The target was a transcriptional regulator from Alphaproteobacteria.

Target sequence: MLSGIQIKMARSALDWSLKDLADACGLSEKTIRRLESERMIQSTTVKTLTLVKSTLEAAGIEFLGTPDDRPGIRIGRPSSKCE

Starting nanobody, numbered sequentially along the chain: QVQLQESGGGLVQAGGSLRLSCAASGTIDVNLNMGWYRQAPGKEREFVAAIHFDGYAKYADSVKGRFTISRDNAKNTVYLQMNSLKPEDTAVYYCAVKSLLLRKRTLYDYWGQGTQVTVSS

A model of the two together, with the target as the first chain:
Amino acid sequence: MLSGIQIKMARSALDWSLKDLADACGLSEKTIRRLESERMIQSTTVKTLTLVKSTLEAAGIEFLGTPDDRPGIRIGRPSSKCE
Amino acid sequence: QVQLQESGGGLVQAGGSLRLSCAASGTIDVNLNMGWYRQAPGKEREFVAAIHFDGYAKYADSVKGRFTISRDNAKNTVYLQMNSLKPEDTAVYYCAVKSLLLRKRTLYDYWGQGTQVTVSS
């Protein structure tokens, strides 16, 4: 369960545009904008939320709290592949 | 750097079938979204189908029920099964991949060179 502000926090932290996130998820920009405006994304299809959440998590975003209890994010460390 | 190798295009009669393949290789960490676009002469490039790394597929209305997209994550390959082909499906089909480089958390767009699909009536 996520709030729209948590998605907006994550996208902003990655410096991704609405188009970037939409394209990465396979969704429209309109859909992303709608999700970011919702206080509690429970009313959206589980499939859409899952796509957005998994995409942002693949980029290293960790979602914290709930829409009703200290909603936030944490940014994971970059890959250490280049040692 | 990701490199895309397309195959499976060709000439087919209306009502026939073709299967396109696009293999992605290179030094990108995650291929988040893989798909197909097409461009007929004198027209803008249009979306055909795409599939997310979670397996969720999306189709243009003009191809729903006729085309099926799938991916093999182990081979970094996306497929487009095209059935019940029509002359209006004639176009150059381009593989498109949105990839994530984890070190920089940066998204990159990669495009294939295109493969011709020609549907004769």

All structures and binding effects described here were computed, not measured.

## Mutant 1: R105K+L107I

In the nanobody's CDR3, R105 lay against target L14 and hydrogen-bonded with target W16, A59 and G76, while L107 rested on target W16 and D20. When R105K+L107I was introduced, the predicted complex was weaker, and the starting sequence remained the working design. No reliable pose emerged. Although both mutations were conservative, side-chain shape probably mattered at one position or both.

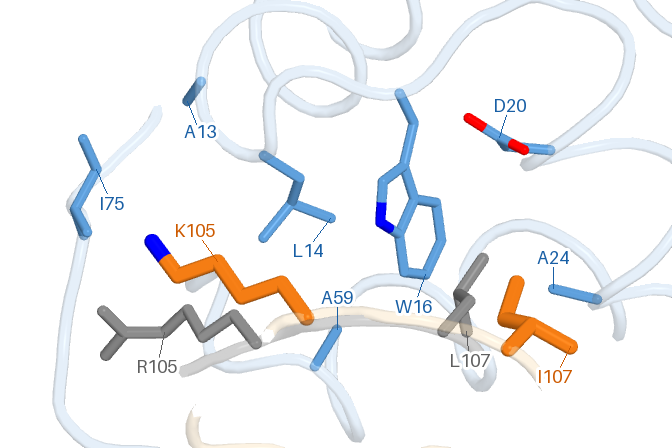
R105K+L107I near target L14, W16 and D20, with old side chains gray, new ones orange and target residues blue. Dashes in these pictures mark polar contacts in a single prediction; the text follows the consensus of the predictions, so the two can differ.

## Mutant 2: F53Y+D54G

In CDR2, F53 packed against target S54, and D54 hydrogen-bonded to the same serine. The modelled interaction of F53Y+D54G lost strength against the working design. The mutant could not be placed with confidence, leaving each mutation's role unresolved.

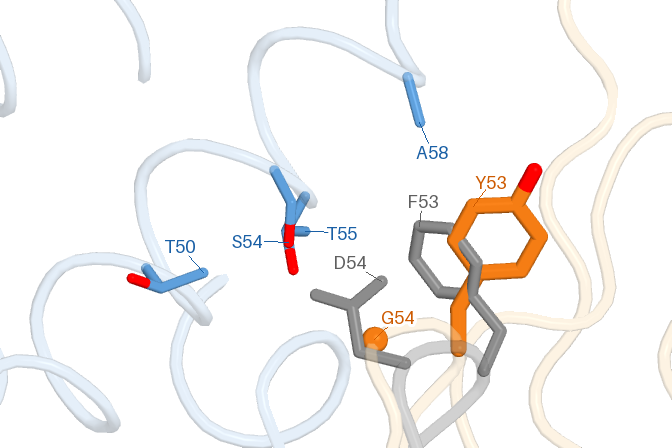
F53Y+D54G beside target T50, S54, T55 and A58.

## Mutant 3: R105F+L107N

R105F+L107N replaced the CDR3 pair covering target L14, W16 and D20. Predicted affinity was severely compromised. The new contacts were uncertain, but losing arginine's hydrogen-bonding group, putting a polar amide against the target's tryptophan, or both, may have been costly.

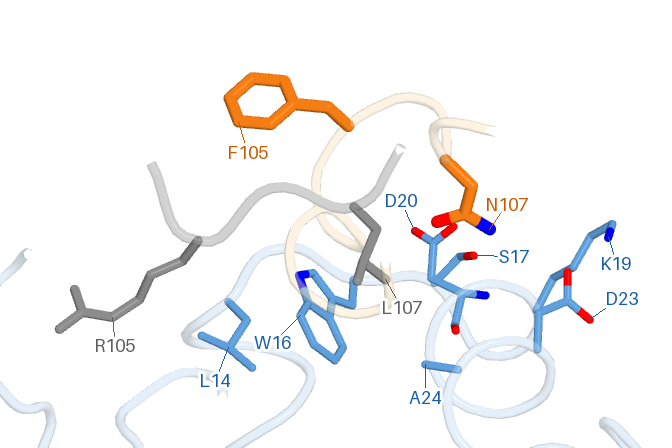
R105F+L107N laid onto the earlier design's pose, near target L14, W16 and D20.

## Mutant 4: D29G+F53Y

D29 in CDR1 formed a salt bridge with target K81, and F53 touched target S54. For D29G+F53Y, computed affinity fell relative to the working design. No dependable pose was found. Glycine could not have kept the salt bridge, though the tyrosine might also have contributed.

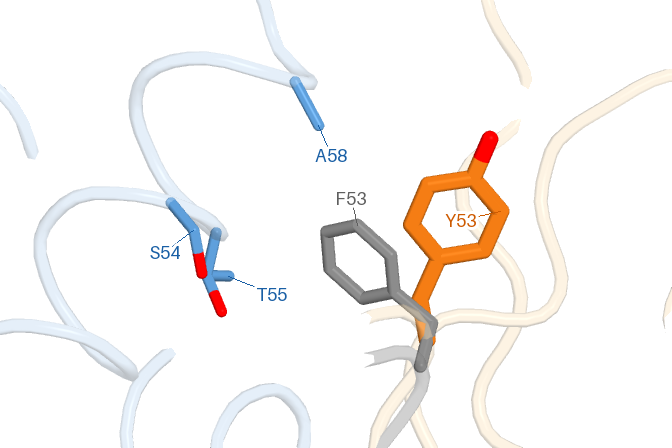
F53Y near target S54, T55 and A58.

## Mutant 5: Y56D+L102R

Y56 in CDR2 lay against target K47 and L51, while L102 in CDR3 grazed target A58, A59 and S79. With Y56D+L102R, predicted binding got better, and this mutant became the working design.

D56 kept both packing partners and added a salt bridge to target K47. R102 hydrogen-bonded to the backbone of target A58, and binder K58 reached target G26. Pairing a carboxylate with the lysine was a plausible benefit, but neither mutation was tested alone.

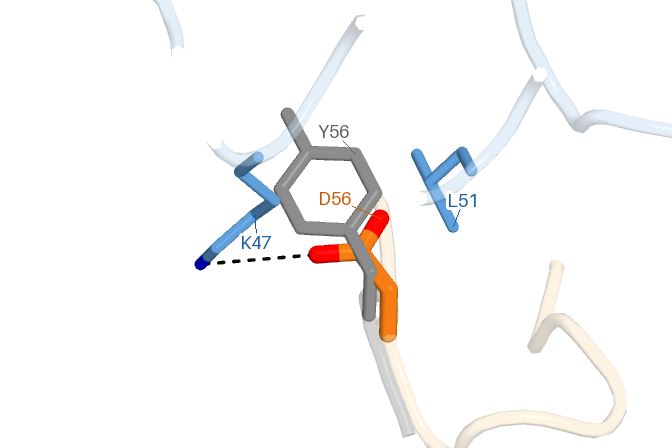
Y56D beside target K47 and L51.

## Mutant 6: D54T

In the new working design, binder D54 only brushed target T50 and S54. When D54T was introduced, the modelled complex was much tighter, and the mutation was carried forward.

T54 itself made only glancing contact with target L51 and S54, but its neighbour F53 gained packing against target T55. The small, branched threonine may have settled CDR2, or helped by removing a negative charge near binder D56.

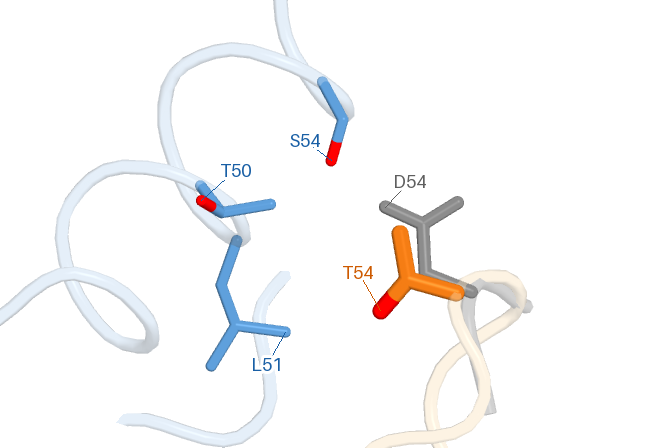
D54T near target T50, L51 and S54.

## Mutant 7: I28D+R105Y

I28 in CDR1 had no persistent target contact. R105 still lay against target L14 and made a backbone hydrogen bond to target W16. The predicted interaction of I28D+R105Y lost much strength against the working design.

The nanobody shifted, with Y105 against target W16 and D20 and D28 still unengaged. Binder L32 and N33 lost their packing on target A24, and N33 moved its hydrogen bond from the backbone of target D23 to that of A24. Either mutation might have driven this rearrangement.

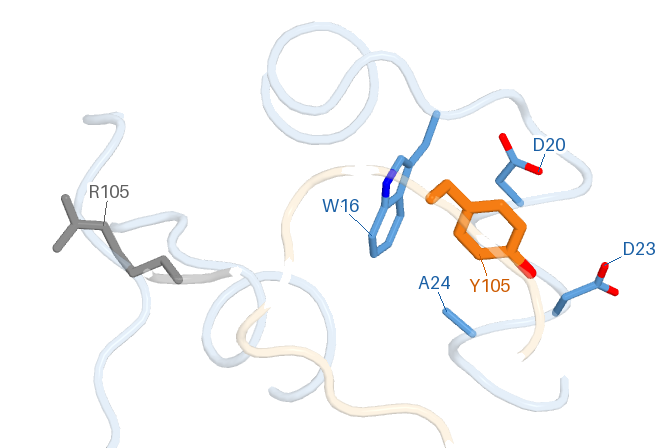
R105Y near target W16 and D20, with the old binder laid onto the new pose.

## Mutant 8: I28D

I28D alone changed the same noncontacting CDR1 residue. Expected affinity was severely compromised. D28 found no steady partner, yet the pose shifted again, and binder L32 and N33 lost the same contacts.

This mutation was therefore enough to disturb CDR1, and the separate effect of R105Y remained unknown. Isoleucine probably supported the loop through hydrophobic packing that a charged aspartate could not supply.

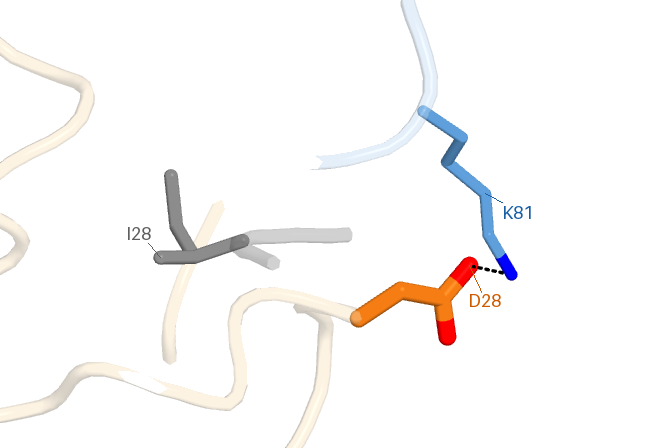
I28D and target K81, with the old binder laid onto the new pose.

## Mutant 9: L32R+R102G

L32 in CDR1 rested on target A24, while R102 by now only skimmed target A58, P78 and S79. For L32R+R102G, predicted affinity fell sharply. No trustworthy pose showed why. A long, charged arginine may have suited the small alanine surface poorly, and glycine may have loosened CDR3.

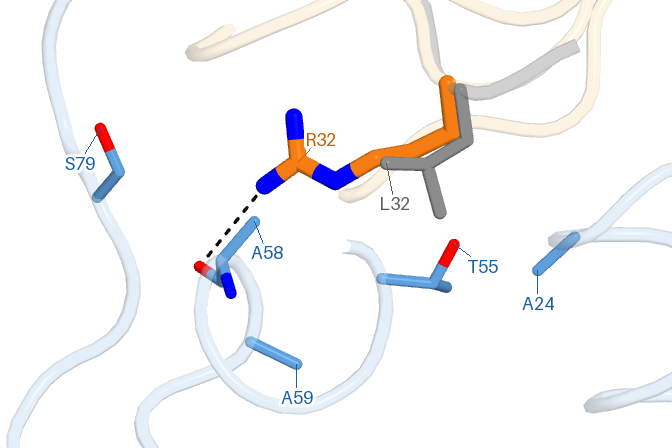
L32R near target A24, T55, A58 and A59.

## Mutant 10: L101S

L101 in CDR3 made no lasting contact with the target. With L101S, computed binding stayed about where it was, and the working design kept leucine. Serine was equally unengaged, suggesting that neither the interface nor the loop needed a hydrophobic side chain here.

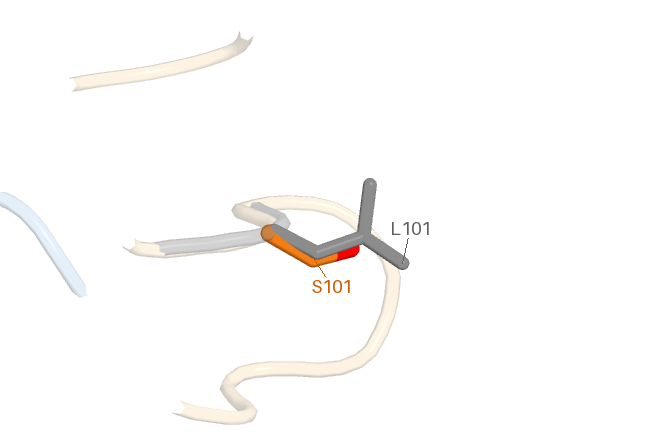
L101S, with no target residue close enough to be drawn.

## Mutant 11: K98N+R102F

K98 in CDR3 formed salt bridges with target D20 and D23 and lay against target A24. R102 lightly touched target A58, P78 and S79. When K98N+R102F was introduced, the predicted complex was much weaker.

N98 scarcely reached target D23 and A24, F102 packed against target P78 and S79, and binder L100 left target A58. Replacing a long, positive side chain with a short, neutral one beside two aspartates was the likeliest cost, although K98N was not isolated.

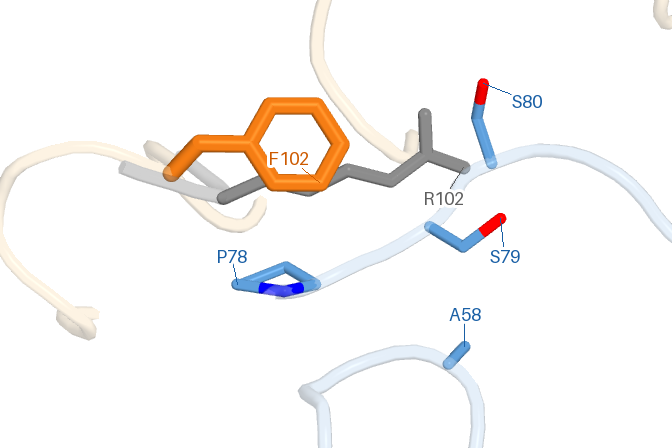
R102F beside target A58, P78 and S79.

## Mutant 12: T54M

Binder T54 made marginal contact with target L51 and S54. The modelled interaction of T54M lost strength against the working design. Methionine packed against target S54, but binder F53 lost target T55. Threonine had thus outperformed both aspartate and methionine, suggesting that positioning F53 mattered more than direct contact or neutrality alone.

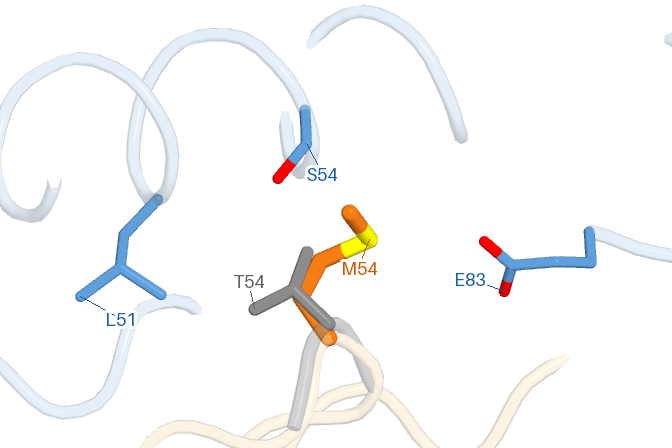
T54M near target L51, S54 and E83.

## Mutant 13: N33L+L100V

N33 in CDR1 hydrogen-bonded to the backbone of target D23 and touched target A24. L100 in CDR3 covered target W16, A58 and A59. Predicted affinity for N33L+L100V was essentially unaltered, and the pair was not adopted.

L33 met target G26, V100 kept only target A59, and binder K98 lost its salt bridges. New packing may have compensated: binder V30, L32 and L107 reached target A58, T55 and A24, respectively.

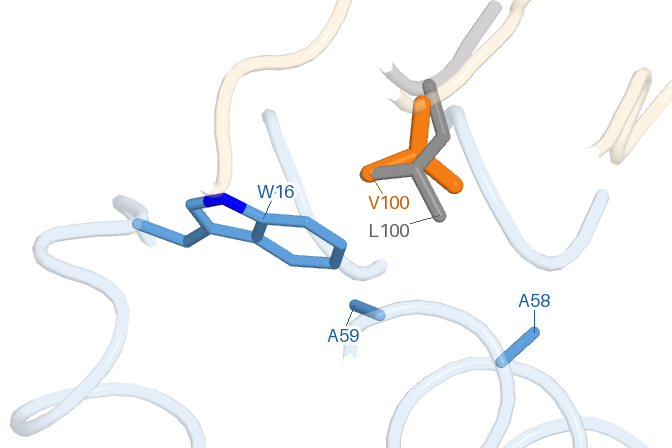
L100V near target W16, A58 and A59.

## Mutant 14: H52N+D56L

In CDR2, H52 lay against target C25 and L51 and hydrogen-bonded to target T55, while D56 paired with target K47. For H52N+D56L, computed affinity fell steeply. The pose was uncertain, but leucine could not form the salt bridge, and asparagine probably could not reproduce the histidine ring's packing.

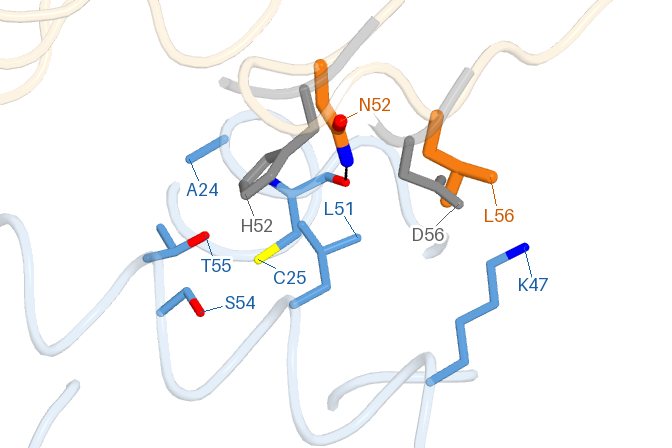
H52N+D56L near target C25, K47, L51 and T55.

## Mutant 15: L32F+R105M

Binder L32 touched target A24, and R105 engaged target L14 and W16. With L32F+R105M, predicted binding got worse.

M105 preserved the arginine's contacts, while F32 spread across target W16, A24, T55 and A59. The pose shifted, and binder N33 and K98 lost their packing against target A24. The larger ring may have gained contacts at its neighbours' expense, though a cost from methionine could not be excluded.

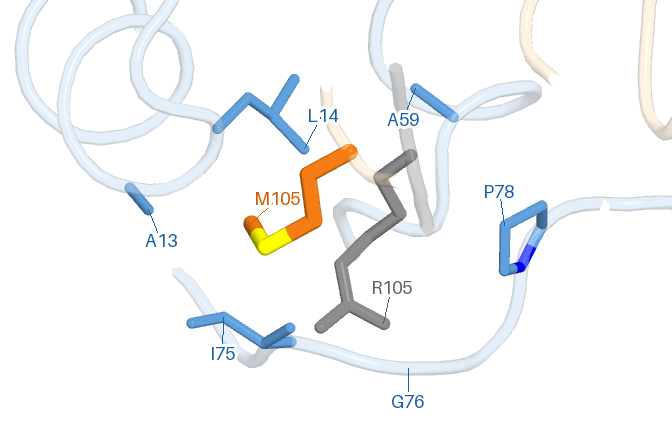
R105M near target L14, A59, G76 and P78.

## Mutant 16: F53Y

F53 in CDR2 rested on target S54 and T55. The modelled interaction of F53Y lost strength against the working design. Tyrosine hydrogen-bonded to the backbone of target S54 but gave up the packing. Accommodating the hydroxyl apparently cost more than the bond returned, consistent with both earlier mutants containing F53Y.

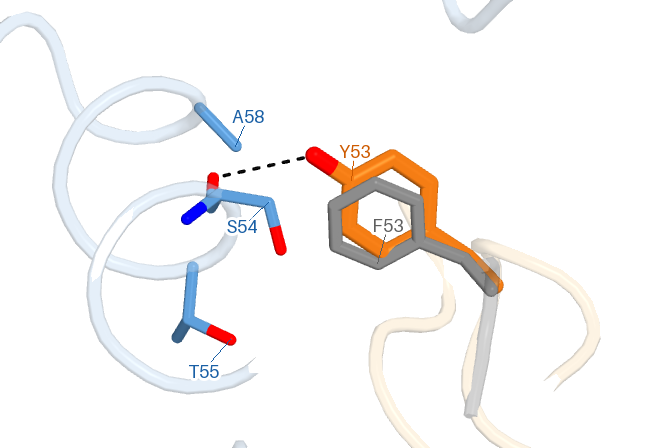
F53Y beside target S54, T55 and A58.

## Mutant 17: L32I+F53W

Binder L32 contacted target A24, and F53 contacted target S54 and T55. When L32I+F53W was introduced, the predicted complex was much weaker.

I32 retained target A24, but W53 lay against target A58 instead, and binder K98 lost its salt bridge to target D20. Tryptophan was perhaps too bulky for phenylalanine's site, although isoleucine's branching may also have mattered.

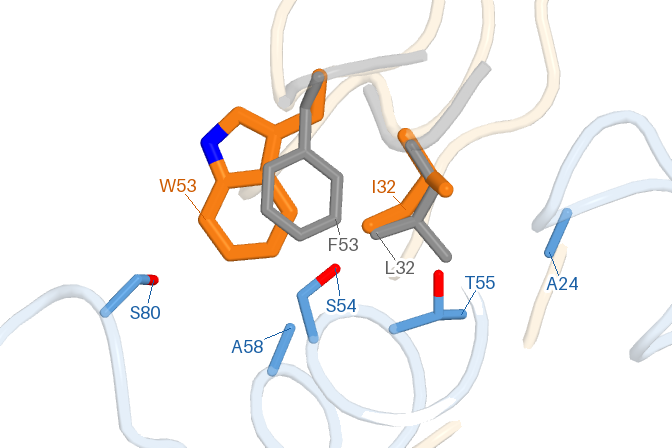
L32I+F53W near target A24, S54, T55 and A58.

## The final design and the target's preferences

The best design was mutant 6, carrying D54T+Y56D+L102R. It was predicted to bind far better than the starting nanobody, with moderate confidence in the modelled interface.

Final sequence: QVQLQESGGGLVQAGGSLRLSCAASGTIDVNLNMGWYRQAPGKEREFVAAIHFTGDAKYADSVKGRFTISRDNAKNTVYLQMNSLKPEDTAVYYCAVKSLLRRKRTLYDYWGQGTQVTVSS

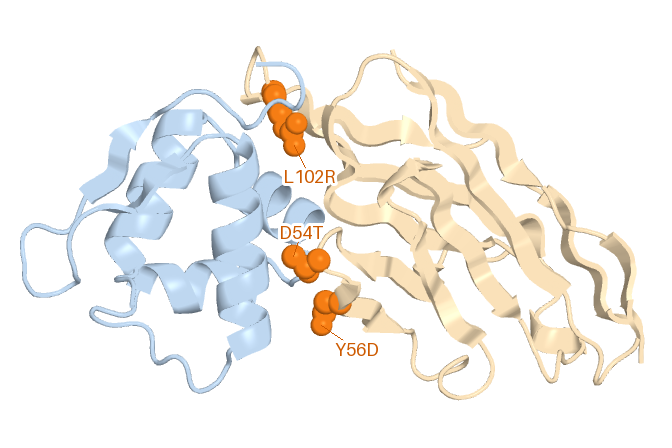
The final complex, with the target pale blue, the binder pale orange and side chains that differ from the start as orange spheres.

The predictions favored complementary charges around closely fitted packing. In CDR2, this meant an acidic residue at 56 facing target K47, histidine at 52 against target C25, L51 and T55, and phenylalanine at 53 on target S54 and T55, with a small threonine beside it at 54. In CDR3, it meant lysine at 98 facing target D20 and D23, leucines at 100 and 107 around target W16, and arginine at 105 against target L14. CDR1 contributed leucine at 32 on target A24, with hydrophobic I28 probably supporting the loop. Many of these preferences rested on paired mutations, whereas those at 28, 53 and 54 were tested singly.

The predictions tolerated L101S and N33L+L100V. They disfavored aspartate at 28, tyrosine at 53, methionine at 54, and the pairs that enlarged 32 or 53. An added contact tended not to pay when it displaced packing that was already in place.